Researcher: The target is a phasin family protein from unclassified Desulfobacteraceae: MMNMTDHNNLFKQMMDYQMNLMNNSLNAMGLFQSRSEKAMELLTNQMNWATEKWKGAIVDWNKACQTGAENFKKVVEDNLSKIQSSKE

The starting design is a 66-residue minibinder: MSKKKLTKAEVLASLMKALKDQIKEQKVAVRRVKDVVEDSPGDTDEIIDLLDEILDILDYAESQLN

Computed backbone of the complex, before any changes:
Amino acid sequence: MMNMTDHNNLFKQMMDYQMNLMNNSLNAMGLFQSRSEKAMELLTNQMNWATEKWKGAIVDWNKACQTGAENFKKVVEDNLSKIQSSKE
Amino acid sequence: MSKKKLTKAEVLASLMKALKDQIKEQKVAVRRVKDVVEDSPGDTDEIIDLLDEILDILDYAESQLN
């Protein structure tokens, strides 16, 4: 039979595991950003034979990066607002 | 508008979902670039290899959020 200490330890272990998974994903997104910068460099150097679809796809990729960062920032701000608003 | 305090678990789940959604959108965009580059003339081997590496990175990042 689990006691209160075992329940708290189990919940802490679950939260630590989930935080580790989030950190792994965030670290991979850092590598993605670094590799994307290299890819944009190579794409730019090869633009002399690019089609209009090439240019459109590159613009779409850059917009997805900007939109993704803005959406993630919004989710963080919204969650912080809900936690802090409980102090009123 | 809700004044309910979020738990750490609820915040983490919300952040993981937001990141997963961002990763899915990035994968679509990168695949589109790869498709266009594959149809282009010239030597694109280095660019294609890098785009495939980027897709593998995104797959790994997404897999952590399941």

What does the site look like?

Modeller: The binder lays two helices along a largely hydrophobic, helical surface. Target Met22, Phe72 and Val76 lie toward one end, Met29, Phe32 and Trp61 in the middle, and Trp49 and Trp54 by the binder's connecting loop. Both the structures and the binding outcomes drawn from them are computed, not measured.

Researcher: What happens with binder Leu15 to Ile and Gly42 to Lys?

Modeller: The pair is predicted to be advantageous and becomes the incumbent, the design on which further substitutions are made. In the first helix, Ile15 keeps target Phe72 and Val76 and also reaches Met22. In the loop, Lys42 lies against target Trp49, where glycine had no stable partner. Either added contact may explain the gain, which comes despite a lost salt bridge between binder Arg32 and target Asp60.

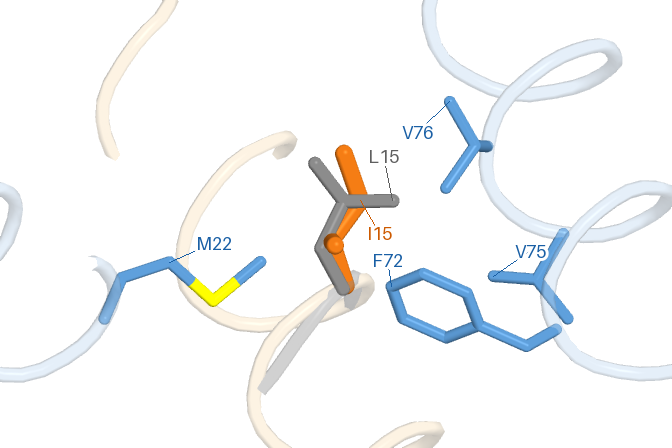
Binder Leu15 (gray) to Ile (orange), with target Met22, Phe72, Val75 and Val76 in blue. Each close-up shows one of several predicted models, with close polar atoms joined by dashes; a bond that most other predictions lack is treated as absent in the text.

Researcher: And Ala18 to Trp, Gln22 to Asn and Gln64 to Thr?

Modeller: The calculation strongly disfavors this mutant. Trp18 meets only target Val75, as alanine did. Asn22 loses target Gly68, and Thr64, in the second helix, gives up a hydrogen bond to target Asn24. Both glutamine replacements may be too short, though the bulky tryptophan could also contribute.

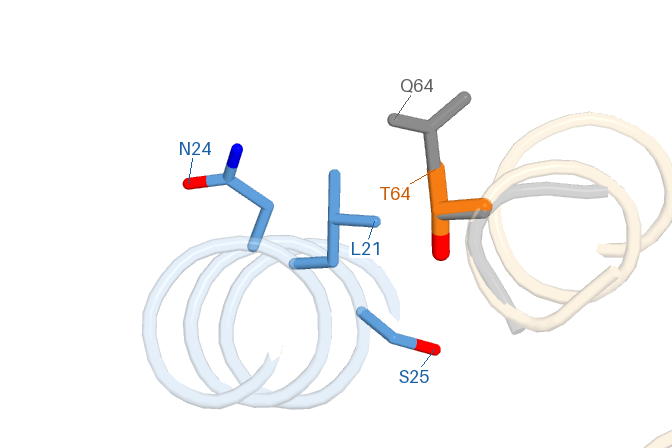
Binder Gln64 to Thr, with target Leu21, Asn24 and Ser25.

Researcher: What about Leu6 to Val, Ala18 to Ile and Ile57 to Phe?

Modeller: These are expected to hurt badly. Val6 loses target Lys82, and Ile18 shifts from target Val75 to Phe72. Phe57 retains target Leu31 and Arg35 but loses Ala28 and Phe32, suggesting that a flat ring fits this patch less well than branched isoleucine.

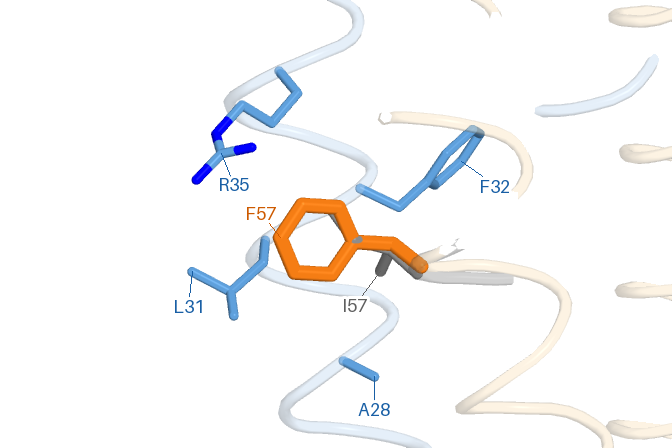
Binder Ile57 to Phe, with target Ala28, Leu31, Phe32 and Arg35.

Researcher: Leu19 to Ile with Ser40 to Phe?

Modeller: That is predicted to be damaging. Ile19 adds target Met22 to Leu26 and Phe72, and Phe40 adds target Trp49 to Trp54, so the local contacts do not explain it. Elsewhere, binder Ser14 loses its hydrogen bond to target Asn79, which may be part of the cost.

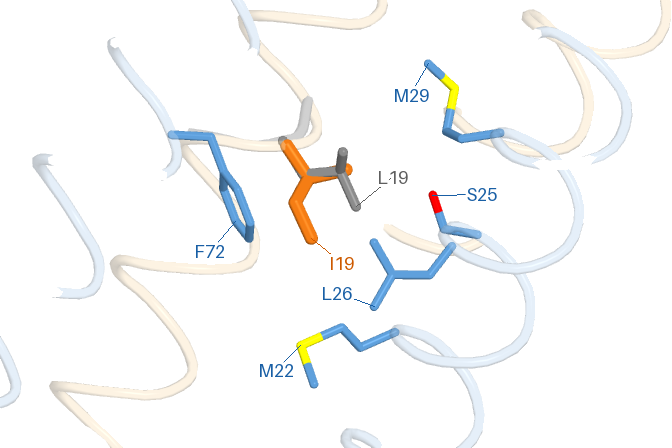
Binder Leu19 to Ile, with target Met22, Leu26 and Phe72.

Researcher: How do Ser14 to Asn and Gln22 to Met fare?

Modeller: They are expected to help, and both join the incumbent. Asn14 preserves the hydrogen bond to target Asn79 and also rests against that residue, as binder Leu6 now does. Binder Met22 stays over target Gly68. Glycine leaves room on a helix surface, which a flexible nonpolar chain may cover better than an amide, but the two effects cannot be separated.

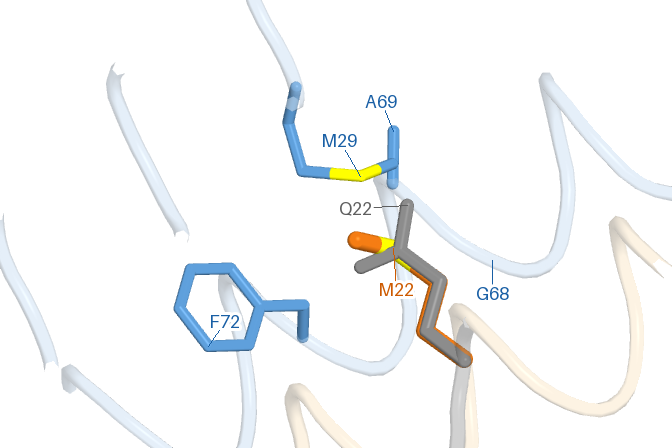
Binder Gln22 to Met, with target Met29, Gly68, Ala69 and Phe72.

Researcher: Lys8 to Asp and Arg32 to Tyr?

Modeller: They are predicted to be tolerated, without gain, so the incumbent stays. Lys8 lay against target Ile83 and Lys87, whereas Asp8 only grazes that region. Tyr32 settles against target Ala57, which arginine merely brushed. The changes may be minor, or may cancel.

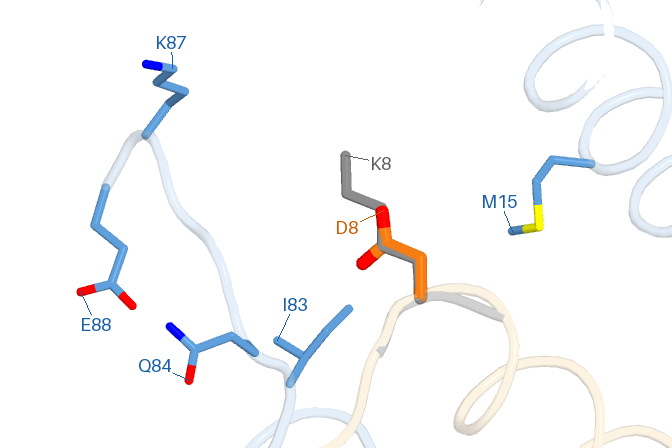
Binder Lys8 to Asp, with target Met15, Ile83, Gln84 and Lys87.

Researcher: Suppose Arg32 to Tyr comes with Ile54 to Leu.

Modeller: The calculation is indifferent, and neither is kept. Tyr32 again meets target Ala57. Leu54 holds target Phe32, Arg35 and Trp61 and adds Ser36, so this central position seems to accept either aliphatic shape.

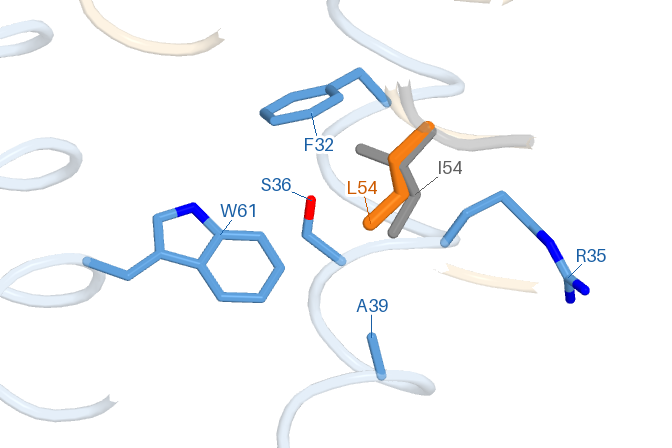
Binder Ile54 to Leu, with target Phe32, Arg35, Ser36 and Trp61.

Researcher: Glu46 to Ile and Leu58 to Phe?

Modeller: This mutant is disfavored by the calculation. Ile46 nearly loses target Leu42. Phe58 keeps target Met29 and Phe32, but nearby binder Ile57 and Ala61 lose target Arg35 and Met29, respectively. The larger ring may be displacing its neighbors.

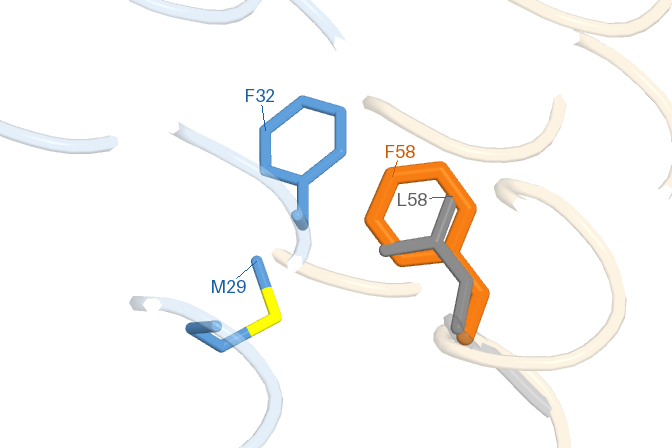
Binder Leu58 to Phe, with target Met29 and Phe32.

Researcher: What of Leu12 to Tyr, Ile15 to Leu and Met16 to Pro?

Modeller: Together they are predicted to be severely damaging. Tyr12 loses target Gln18 and Met22, and Leu15 trades target Met22 and Phe72 for Val75. Pro16 still touches target Met22, but proline cannot donate a backbone hydrogen bond and may distort the first helix. Binder Leu6 also loses its backbone hydrogen bonds with target Lys82 and Gln84.

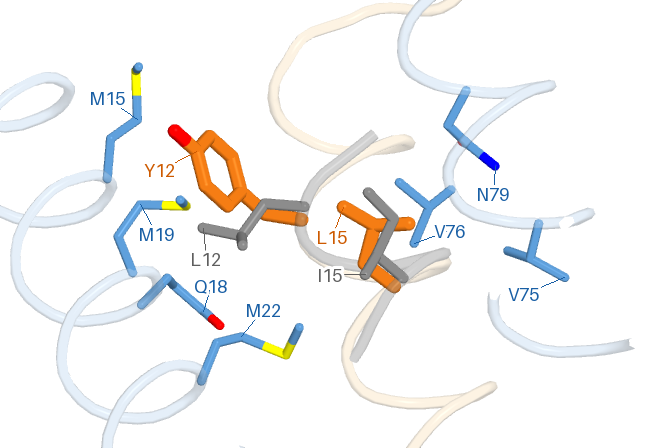
Binder Ile15 to Leu and Leu12 to Tyr, with target Met15, Gln18, Met19, Met22, Val75 and Val76.

Researcher: Ile23 to Phe with Ile47 to Tyr?

Modeller: The pair is expected to hurt. Phe23 stays on target Met29. Tyr47 leaves target Leu42, reaches Trp54 and hydrogen-bonds to Gln46. Meanwhile binder Ile15 loses target Met22, and binder Gln26 loses its hydrogen bond to the backbone of target Ala64. Accommodating the rings may loosen the fit elsewhere.

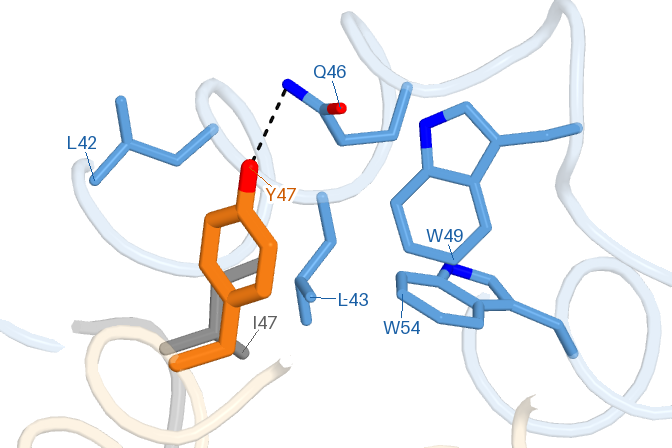
Binder Ile47 to Tyr, with target Leu42, Leu43, Gln46 and Trp54.

Researcher: Met16 to Ile, Leu58 to His and Ala61 to Ile?

Modeller: These are heavily disfavored by the calculation. Ile16 only skims target Met22. His58 loses target Met29 and puts a polar ring beside Phe32. Ile61 gains target Ala28 but loses alanine's backbone hydrogen bond to target Ser25. Polarity at 58 and bulk at 61 are both plausible costs.

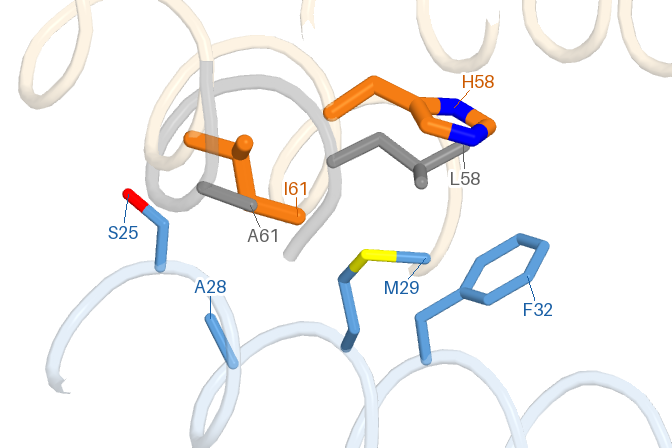
Binder Ala61 to Ile and Leu58 to His, with target Ser25, Ala28, Met29 and Phe32.

Researcher: And Lys8 to Met, Val37 to Ala and Leu58 to Met?

Modeller: Little change is expected, and the incumbent stands. Met8 exchanges target Lys87 for Met15, and Ala37 still reaches target Trp54. Met58 keeps only target Phe32, as histidine did, so losing target Met29 there seems affordable with a flexible, nonpolar side chain.

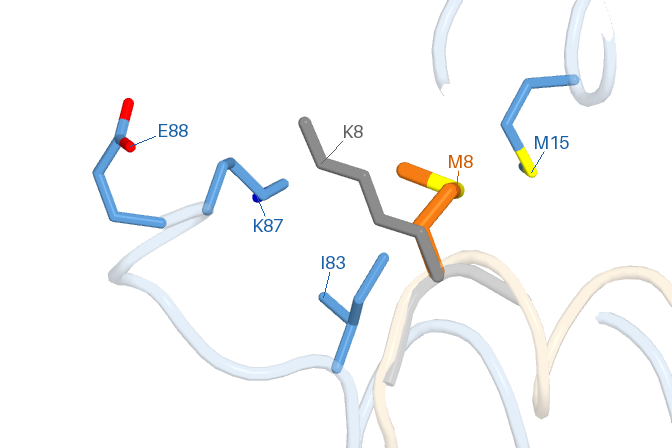
Binder Lys8 to Met, with target Met15, Ile83 and Lys87.

Researcher: Leu12 to Lys and Val33 to Leu?

Modeller: This mutant is predicted to be very damaging. Leu12 nestled among target Met15, Gln18, Met19 and Met22. Lysine hydrogen-bonds to that glutamine but abandons the latter two methionines. Leu33 keeps target Ala57 and Trp61, so the likelier cause is a charge replacing leucine in a greasy patch.

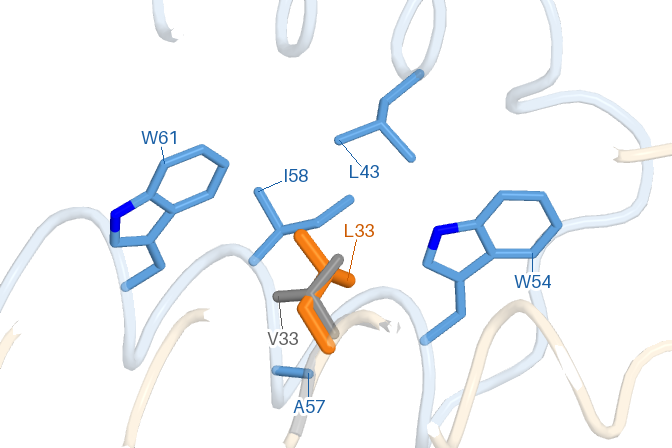
Binder Val33 to Leu, with target Leu43, Ala57 and Trp61.

Researcher: What about Leu12 to Arg with Leu51 to Met?

Modeller: That too is expected to hurt greatly. Arg12 forms a salt bridge with target Glu88 but loses Gln18 and Met22, while Met51 keeps leucine's contact with target Trp61. Tyrosine, lysine and arginine at 12 all lose target Met22, which suggests leucine's fit matters, although none is changed alone.

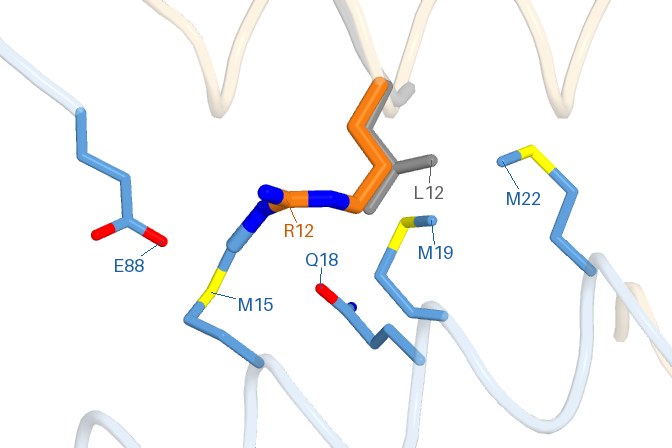
Binder Leu12 to Arg, with target Met15, Gln18, Met19, Met22 and Glu88.

Researcher: Lys8 to Arg, Pro41 to Thr and Leu58 to Trp?

Modeller: The calculation sharply disfavors them. Arg8 keeps target Ile83 but not Lys87, and neither residue at 41 has a lasting target contact. Trp58 retains target Met29 and Phe32, yet binder Ile23 and Ala61 both lose that methionine. As with phenylalanine, a large ring at 58 may crowd the interface.

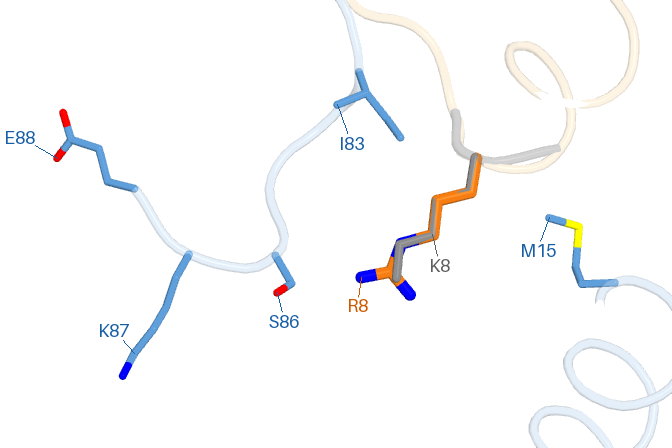
Binder Lys8 to Arg, with target Met15, Ile83 and Lys87.

Researcher: Lys8 to Trp, Gln26 to Val and Ala61 to His?

Modeller: They are predicted to be highly damaging. Trp8 keeps only target Ile83. Val26 still meets target Phe32, Ala64 and Cys65, without glutamine's hydrogen bond. His61 hydrogen-bonds to target Ser25 and adds Ala28, but binder Leu19 and Ile23 lose target Leu26 and Met29, respectively. Bulk at 61 may prop the helices apart.

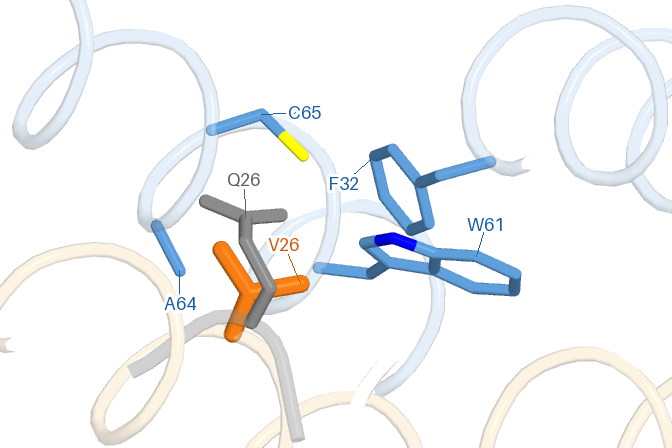
Binder Gln26 to Val, with target Phe32, Trp61, Ala64 and Cys65.

Researcher: Asn14 to Glu and Ile15 to Met?

Modeller: These are expected to hurt. Glu14 maintains the hydrogen bond to target Asn79, but binder Met15 loses target Phe72, and binder Leu6 and Lys8 lose target Asn79 and Ile83, respectively. Isoleucine may be better shaped to span target Met22, Phe72 and Val76 at once.

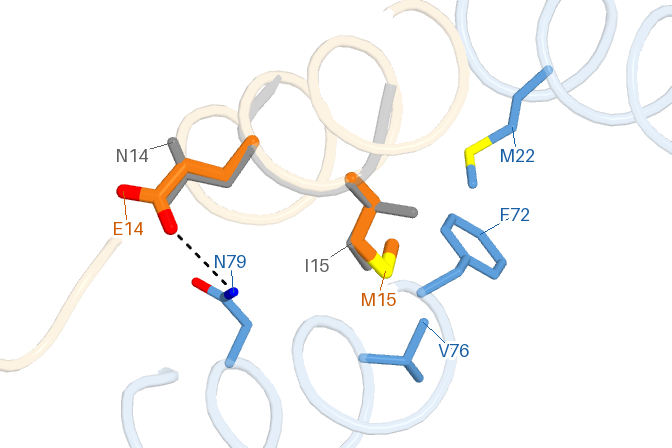
Binder Ile15 to Met and Asn14 to Glu, with target Met22, Phe72, Val76 and Asn79.

Researcher: Lys8 to Trp, Gln26 to Ile and Tyr60 to Phe?

Modeller: The calculation favors this mutant, and it becomes the incumbent. Trp8 lies against target Leu80 and Ile83, letting go of Lys87. Ile26 gives up glutamine's hydrogen bond but keeps target Phe32, Ala64 and Cys65, a nonpolar patch that plausibly suits it. Phe60 stays on target Ala28. The contrast with the earlier Trp8 mutant suggests that its trouble lay in His61 or the smaller Val26.

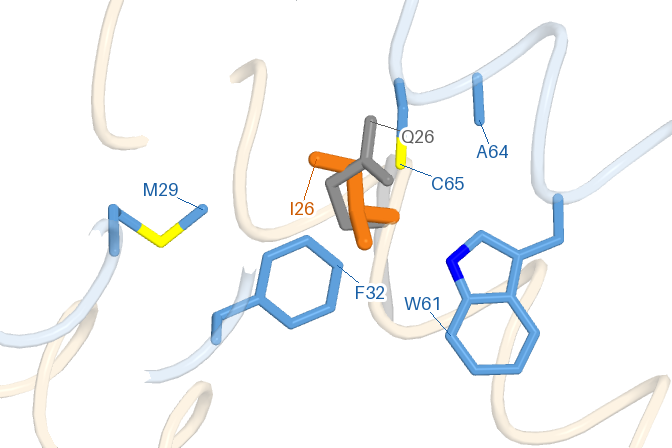
Binder Gln26 to Ile, with target Phe32, Trp61, Ala64 and Cys65.

Researcher: Asp39 to Glu, Lys42 to Asp and Phe60 to Tyr?

Modeller: They are predicted to be tolerated but bring no gain, so none is kept. Position 39 has no stable target partner either way. Asp42 loses lysine's hydrogen bond to target Gln46 and its contact with Trp49, while Tyr60 still meets target Ala28. This hints that Lys42 and Phe60 contribute less than the substitutions they arrived with.

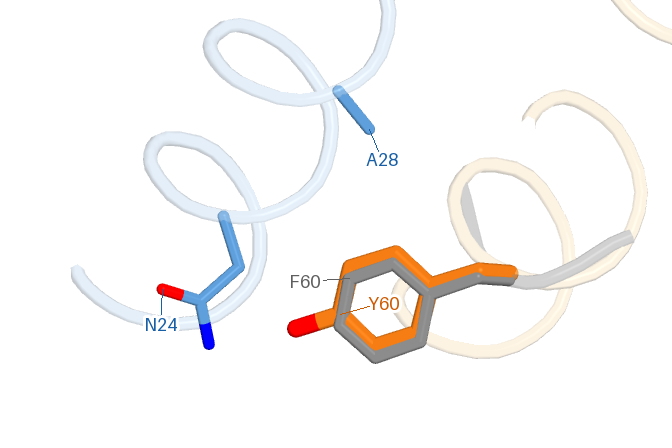
Binder Phe60 to Tyr, with target Asn24 and Ala28.

Researcher: Which design comes out best overall?

Modeller: The incumbent carrying Trp8, Asn14, Ile15, Met22, Ile26, Lys42 and Phe60. The calculation favors it greatly over the start, and its interface is predicted with confidence. Its sequence is: MSKKKLTWAEVLANIMKALKDMIKEIKVAVRRVKDVVEDSPKDTDEIIDLLDEILDILDFAESQLN

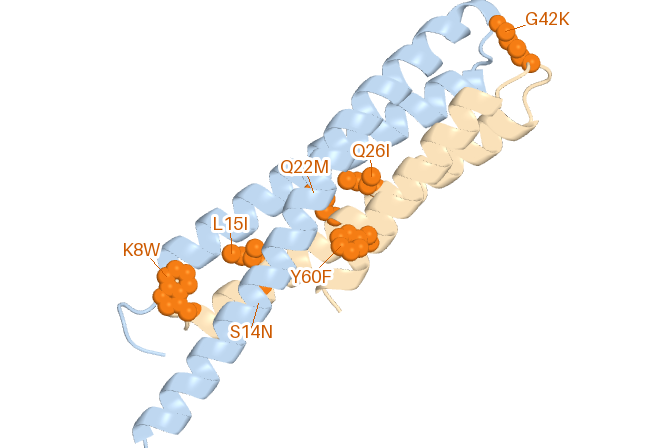
The final complex, with the target pale blue, the binder pale orange and side chains that differ from the start as orange spheres.

Researcher: What does this target want from a binder?

Modeller: The predictions favor a continuous, closely fitted hydrophobic face, though the substitutions come in groups and individual preferences are inferred. On the binder's first helix, that means leucine at 12 for the target's methionine cluster, isoleucine at 15 for Phe72 and Val76, methionine at 22 over Gly68, and isoleucine at 26 beside Phe32. On the second helix, they favor medium aliphatic side chains at 47, 54, 57 and 58, and a small alanine at 61. Binder Asn14 and Gln64 supply hydrogen bonds to target Asn79 and Asn24, while binder positions 8, 32, 42 and 60 appear more permissive.

The predictions argue against charge or a ring at 12, proline within the first helix, bulk at 18 or 61, and rings at 57 or 58. Around target Met29 and Phe32 especially, they favor side chains that fit without pushing their neighbors off the target.